# Fitting a minibinder to an aminotransferase surface

The surface this binder covers is made of helices and the loops between them, and it offers both hydrophobic side chains and exposed backbone. It belongs to an aminotransferase class I/class II large domain-containing protein from a Dehalococcoidia bacterium, and the sequence shown may be just one domain.

Target: MMEKFRIRRKIVHEGLNSIEGIDCRLPLGAFYAFPNISGTGLTSSEFAGKAFDEYGVALLSGTAFGKYGDNYIRISFANSEDNLSLAIDRLSKMIKDLH

Starting minibinder, 79 residues: QNSIEEILSFLQAPDSPEANVVVLNEKERKLVRALREEFKKAGLDFSTEQMQALVIRLYENGGNLEKALEKALKELEEQ

Folding the sequences together gives this model.
């Protein structure tokens, strides 16, 4: 289990940082990443809404954290490696399609 | 197990679910759209954000999103 968790964490951390406009600091603990998506030109609500409606990725905007969450999303590692990789791929495509 | 009452509870919950990422396949995306449309016919126009929260909560509660959505649609269509 610990090895699978470590792999999932790596997929999410490295995958998110490969997307233009996303800056994800290494999580210090817990089961979540908090990528900063402000470099994409989207608010966290726009990012989350577009991901869901157009790319089939359900995730929550960081607005649940008040004003500090407007530039962030929160992503759990509690999913399969394949699903995390697919989510990252779809978000990458979403950002490419903005240009 | 997932009744219309539970789904309405998830759609109308005031708090945010756990921040999980859920990837929908094509069938699940179609089921989500169909469910939203059925609620809209009943006068309940849920936002994209509410539908996202529903999907995440269904995933966290049981992990079988397709089954949950299909059951809810069947119950709505039978009303």
């Amino acid at each position: 289990m610990m090895e699978k968790f470590r792999i999932r964490r790596k997929i999410v951390h490295e995958g998110l940082n490969s997307i233009e406009g996303i800056d994800c600091r290494l999580p210090l603990g817990a089961f979540y990443a908090f990528p900063n998506i402000s470099g994409t030109g989207l608010t966290s609500s726009e990012f989350a809404g577009k991901a869901f409606d157009e790319y089939g990725v359900a995730l929550l905007s960081g607005t649940a954290f008040g004003k500090y969450g407007d530039n962030y999303i929160r992503i759990s590692f509690a999913n399969s490696e394949d699903n995390l990789s697919l989510a990252i791929d779809r978000l990458s495509k979403m950002i490419k399609d903005l240009h | 197990q997932n009744s219309i009452e539970e789904i309405l509870s998830f759609l109308q919950a005031p708090d945010s679910p756990e921040a999980n990422v859920v990837v929908l396949n094509e069938k699940e995306r179609k089921l989500v759209r169909a469910l939203r449309e059925e609620f809209k016919k009943a006068g309940l126009d849920f936002s994209t954000e509410q539908m996202q929260a529903l999907v995440i909560r269904l995933y966290e509660n049981g992990g079988n999103l397709e089954k949950a959505l299909e059951k809810a649609l069947k119950e709505l269509e039978e009303q």

All structures and binding effects here are computed rather than measured, so they may be mistaken.

The binder meets the target with a long loop and with helices 2 and 3. Each design changes binder residues in the running best, initially the starting sequence, and is compared with it.

## The binder loop and its neighboring helices

Q: Binder S16 grazes target L60 and A64, binder N20 hydrogen-bonds to the backbone of target A78, and R29 in binder helix 2 rests on target G56. What does S16T+N20K+R29K do?

A: Predicted affinity falls, and the binder cannot be placed reliably. Lysine may fail to reproduce the short asparagine's hydrogen bond, but any of the three changes could be responsible.

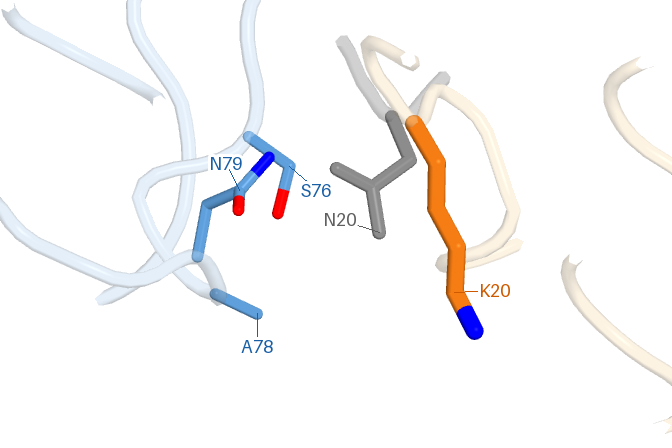
N20K near target S76, A78 and N79, with the old side chain gray, the new one orange and target residues blue. Here and below, any dashes link polar atoms that lie close in one sampled model; the description keeps to bonds found in a majority of the models.

Q: V23 in the binder loop lies against L86, A87 and R90 of a target helix. How does V23D fare?

A: It is strongly disfavored by the calculation, with no dependable bound arrangement. Although target R90 is positively charged, the likely problem is the cost of stripping water from a carboxylate beside leucine and alanine.

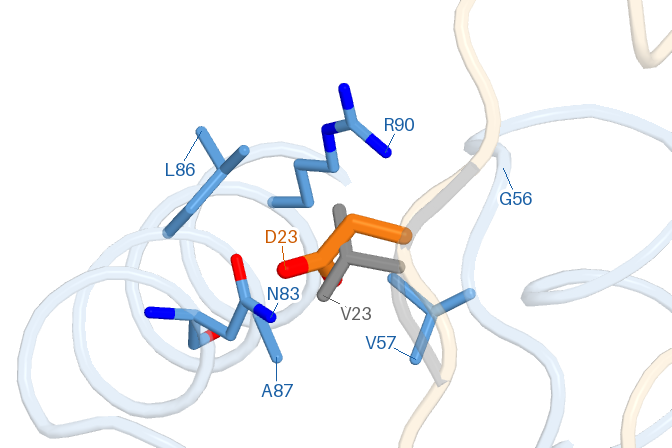
V23D among target residues including L86, A87 and R90.

Q: Binder E18 hydrogen-bonds to target Y32, and binder R29 touches target G56. In helix 3, binder Q52 leans on target F52 and bonds to the backbone of target A48 and L59. What follows from E18Y+R29L+Q52F?

A: Predicted affinity falls steeply, leaving the complex uncertain. Phenylalanine cannot make glutamine's side-chain hydrogen bonds and may crowd the site, though its share of the loss is unknown.

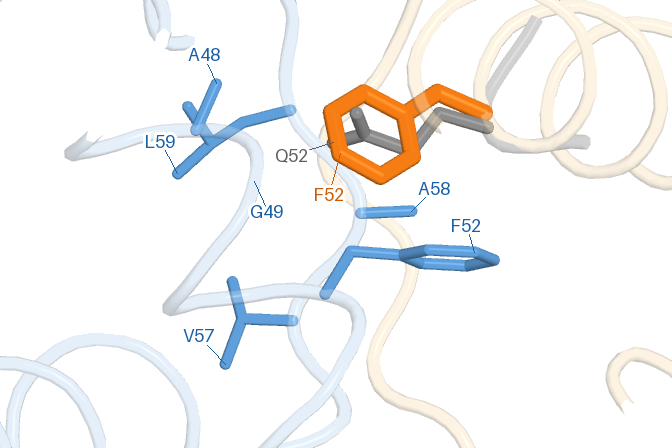
Q52F beside target A48, F52 and L59.

Q: A19 in the binder loop touches target R74 and pairs its backbone with target S76, while binder R29 meets target G56. What about A19M+R29A?

A: The calculation disfavors it and gives no trustworthy placement. Added bulk in the loop or a lost helix contact could each account for this.

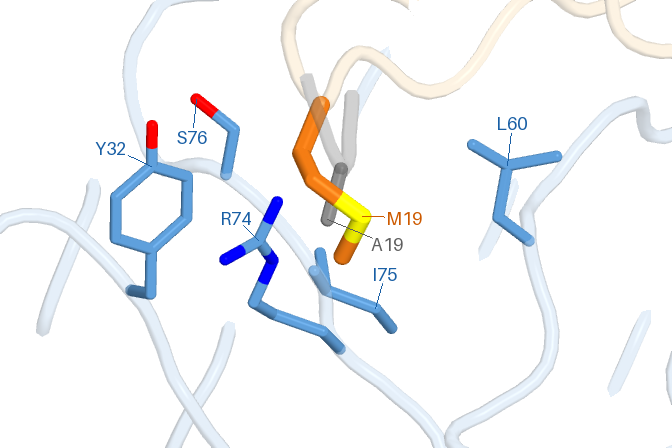
A19M near target L60, R74 and S76.

Q: Binder L24 contacts target F52 and G56, with its backbone bonded to target G56 and R90. Binder V55 also meets target F52, and binder A19 adjoins target R74 and S76. Where does A19E+L24I+V55I lead?

A: Predicted affinity decreases. Without a reliable structure, no salt bridge to target R74 can be claimed. Glutamate may be too large here, or the isoleucines may fit poorly around target F52.

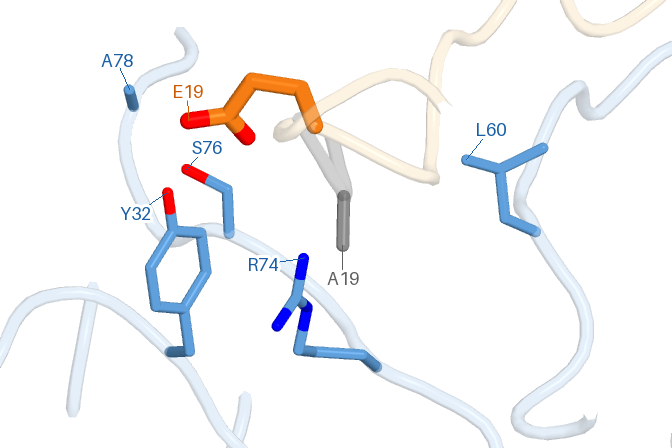
A19E, overlaid on the earlier design's pose, near target Y32, R74 and S76.

Q: Suppose only binder L24, the neighbor of target F52 and G56, is shortened. What does L24A do?

A: Predicted affinity decreases sharply, and the binding mode becomes unclear. Alanine has the same backbone groups for hydrogen bonding, so leucine's hydrophobic side chain probably helps anchor the loop.

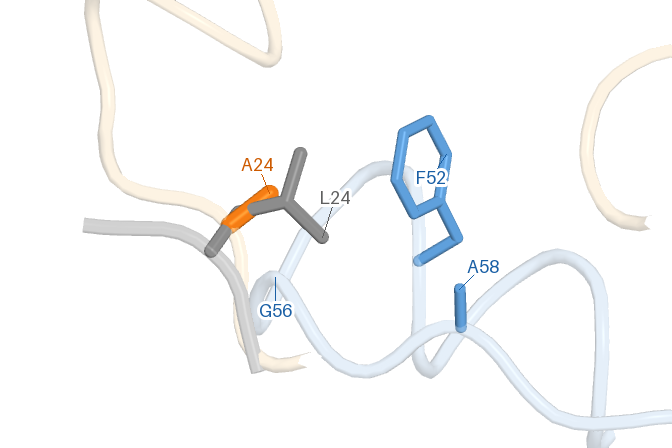
L24A beside target F52, G56 and A58.

Q: Binder A19 has its methyl group by target R74 and its backbone bonded to target S76. What happens with A19G?

A: Predicted affinity rises, and this design becomes the running best. Binder G19 only brushes target L60, R74 and S76, without a steady backbone bond, so the contacts do not explain the gain. Glycine may relieve crowding or allow a more comfortable turn.

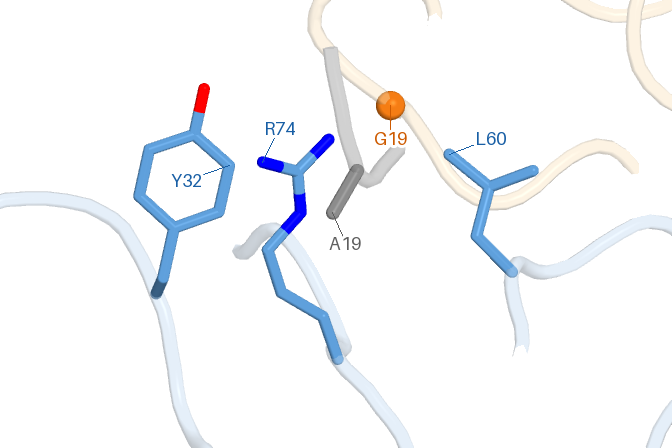
A19G near target Y32, L60 and R74.

Q: With A19G carried forward, binder P17 touches target L60 and bonds through its backbone to target R74. Binder V23 still meets target L86, A87 and R90. How does P17S+V23P compare?

A: Predicted affinity is about the same, so neither change is kept. Serine retains the bond to target R74, and proline lies on target N83, L86 and A87. Binder G19 gains a backbone bond to target S76, and binder V21 reaches target L59 and I75. Perhaps offsetting this, binder N20 loses its bond to target S76, and binder L24 leaves target F52.

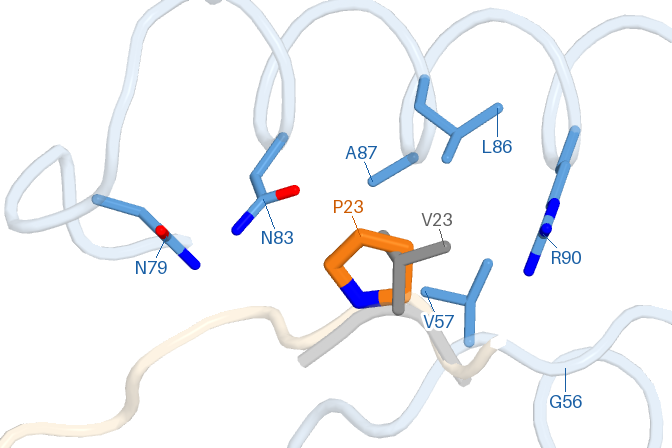
V23P facing target N83, L86, A87 and R90.

Q: The backbone of binder E18 bonds to target Y32 and R74, binder G19 skims target L60, R74 and S76, and V32 in binder helix 2 touches target F52. What comes of E18K+G19T+V32T?

A: A large fall in predicted affinity, with no credible docked structure. Lysine near an arginine, a branched residue replacing glycine and a hydroxyl beside an aromatic ring are all plausible causes.

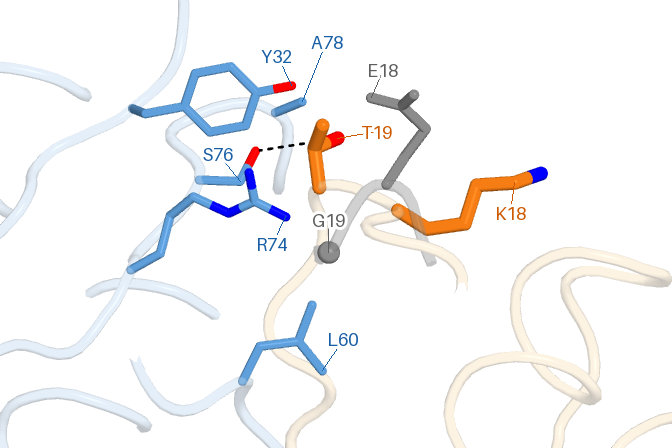
G19T and E18K near target Y32, R74 and S76.

## Binder helix 3 and the loop alongside it

Q: In helix 3, binder E49 has no consistent target partner, while binder M51 presses against target F52. What is the effect of E49T+M51P?

A: The calculation heavily disfavors the pair and cannot settle on a complex. Proline lacks the backbone NH that a helix uses, making it the likelier culprit, although it is not tested alone.

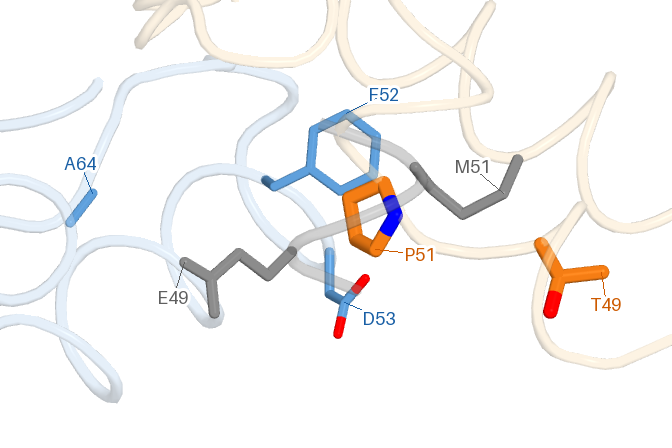
M51P and E49T, overlaid on the earlier design's pose, with target F52, D53 and A64.

Q: Binder V23 sits against target L86, A87 and R90. What does V23P do by itself?

A: Predicted affinity holds roughly level, and the running best stays. Proline contacts target N83 and L86. Binder G19 gains a bond to target S76 as binder N20 loses one, and binder V21 and V55 pick up target I75 and A58, respectively. Unlike aspartate, proline keeps the position nonpolar, which may be why it is tolerated.

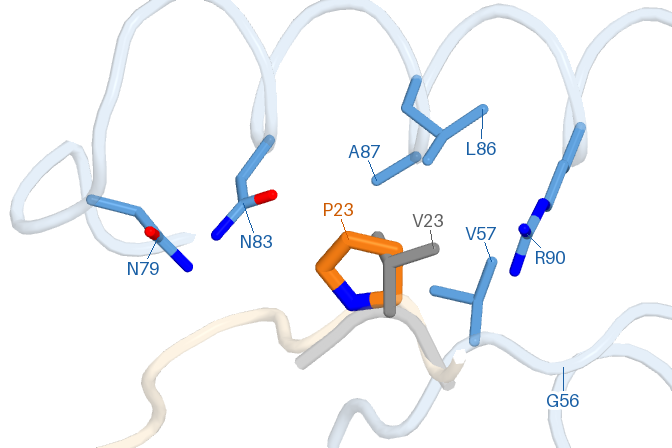
V23P alongside target N83, L86 and A87.

Q: S16 in the binder loop makes only glancing contact with target L60 and A64. How does S16N do?

A: There is little difference in predicted affinity, and the change is dropped. Asparagine touches target A64 and hydrogen-bonds to its backbone, but that bond may simply replace one with water.

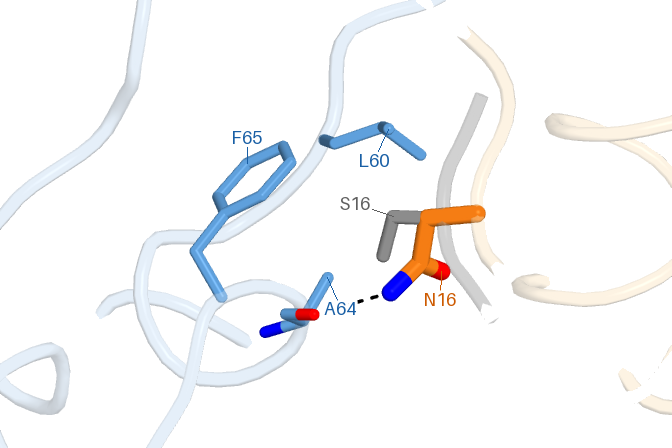
S16N near target L60, A64 and F65.

Q: Binder G19 lies lightly against target L60, R74 and S76, and binder N20 hydrogen-bonds to target S76. What about G19P+N20E?

A: Predicted affinity decreases, and the new contacts cannot be read reliably. Proline restricts the backbone and cannot donate a hydrogen bond, which may not suit this turn. The added charge could also contribute.

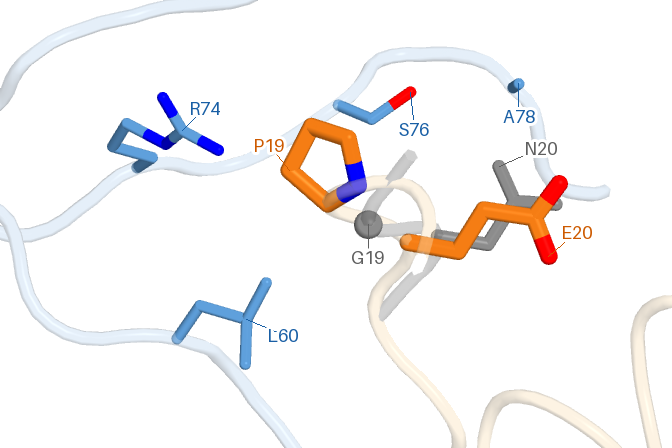
G19P and N20E beside target R74, S76 and A78.

Q: Binder P17 contacts target L60 and R74, and binder V23 contacts target L86, A87 and R90. Binder Q52 touches target F52 and bonds to the backbone of target L59. How does P17S+V23P+Q52A fare?

A: It is favored by the calculation, and all three changes enter the running best. Serine keeps the backbone bond to target R74, proline meets target N83, L86 and A87, and alanine still touches target F52. Binder G19 takes over from N20 in bonding to target S76, and binder V21 reaches target I75. Binder R29 shifts its bond from the backbone of target E54 to that of D53, while binder L24 loses its packing against target G56.

Since P17S+V23P was neutral, Q52A makes the difference in this background. A smaller side chain may let helix 3 sit more comfortably, even at the price of a hydrogen bond.

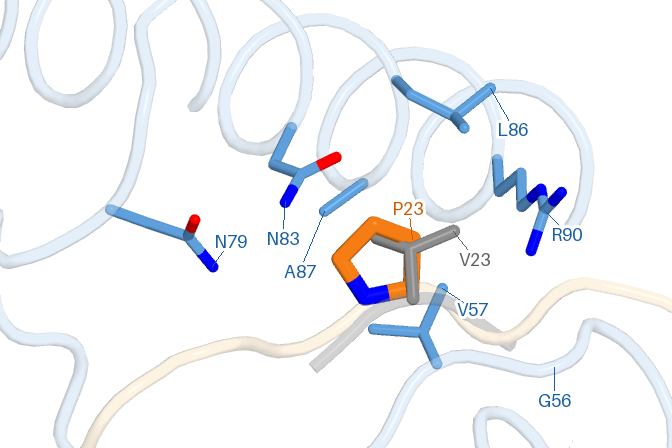
V23P with target N83, L86, A87 and R90.

Q: Binder N20 now bonds to the backbone of target A78. In helix 3, binder T48 touches target G49, F52 and D53, hydrogen-bonding to the last. What does N20M+T48N bring?

A: Predicted affinity increases, giving a new running best. Methionine rests on target A78 and asparagine on target G49 and D53, with neither old hydrogen bond retained. Binder E18 gains a bond to target S76 and contact with target A78. Better packing around that alanine may help, but neither change can be credited alone.

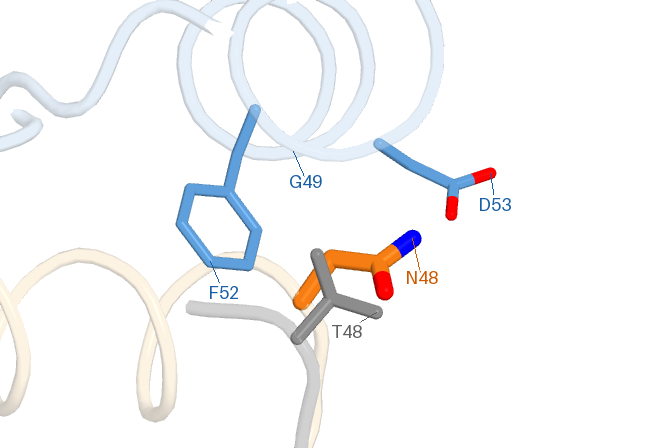
T48N against target G49, F52 and D53.

## The flanks and center of the interface

Q: Binder P14 grazes target A64, and binder S17 grazes target L60 and R74. Binder R29 bonds to the backbone of target D53 and touches target G56. What happens with P14E+S17D+R29M?

A: The design is disfavored by the calculation. Glutamate finds no steady partner, aspartate only brushes target Y32 and R74, and methionine keeps the target G56 contact without the hydrogen bond. Binder E18 also lets go of target S76 and A78. These losses may together explain the result.

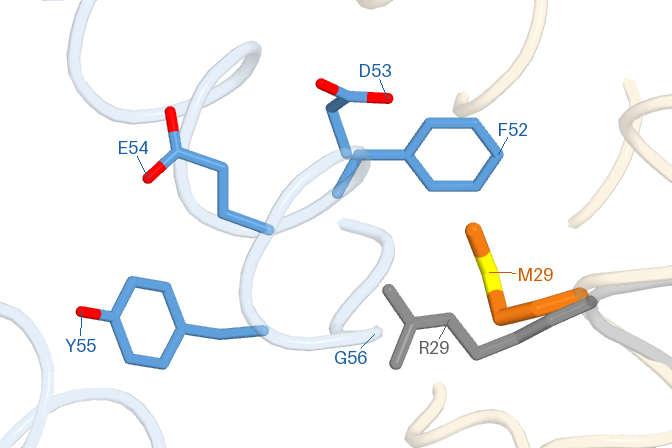
R29M near target D53, E54 and G56.

Q: L76 in binder helix 4 makes no lasting contact with the target. What does L76V do?

A: Predicted affinity is essentially unchanged, and leucine stays. Valine is likewise away from the target, which probably explains the tolerance, although binder E18 loses its bond to target S76.

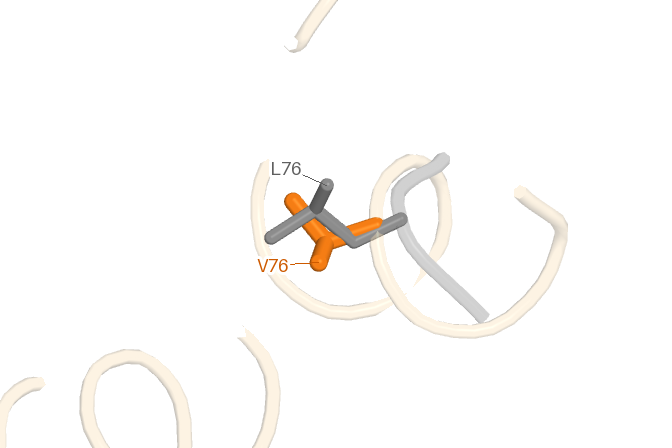
L76V, with no target residue near enough to draw.

Q: Binder E18 engages target S76 and A78. Binder V21 lies against target I75 and A87, its backbone bonded to target N79, and binder A52 meets target F52 and A58. How does E18D+V21A+A52M compare?

A: Predicted affinity falls a long way, and no convincing complex emerges. The shorter loop side chains may fail to reach their partners, while methionine may overfill the space that suits alanine. These effects cannot be separated.

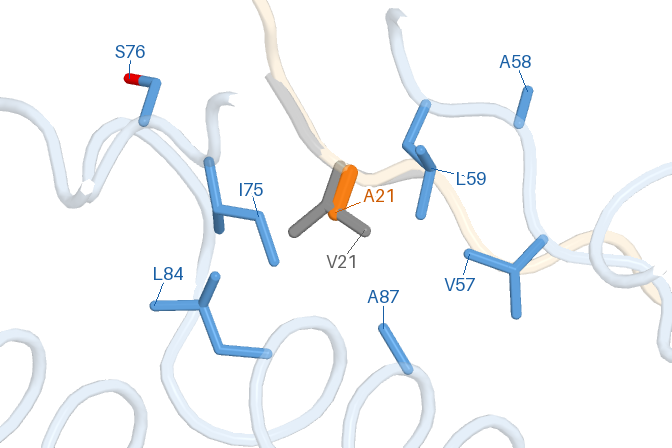
V21A among target residues including L59, I75 and A87.

## The whole interface

The overall best design carries P17S+A19G+N20M+V23P+T48N+Q52A. The calculation favors it strongly over the start and models its interface with confidence.

Final sequence: QNSIEEILSFLQAPDSSEGMVVPLNEKERKLVRALREEFKKAGLDFSNEQMAALVIRLYENGGNLEKALEKALKELEEQ

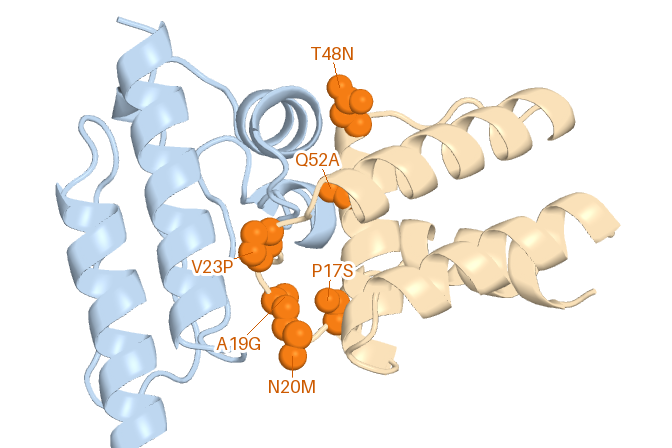
The final complex, with the target pale blue, the binder pale orange and side chains that differ from the start as orange spheres.

The predictions favor a loop that binds through its backbone: binder G19 to target S76, binder V21 to target N79, binder V22 to target A58, and binder L24 to target G56 and R90. Along this loop they favor glycine at 19, valine or proline at 23, and leucine at 24. Binder M20 and V21 add nonpolar contact, though neither is tested alone.

They also favor a hydrophobic cradle for target F52, built from binder L24, V32, M51, A52 and V55, with a small side chain at binder position 52. Binder I56 extends the patch over target A58, L59 and L60. Polar residues line the border: binder R29 and N48 meet target D53, binder E49 bonds to target S45, S61 and T63, and binder Y59 bonds to target N79.

The clearest things to avoid in the binder, according to the predictions, are aspartate at 23 and alanine at 24. Larger residues at 19, bulky hydrophobic ones at 52, proline in helix 3 and replacements of R29 appear only in disfavored designs, but always alongside other changes, so those warnings are less certain.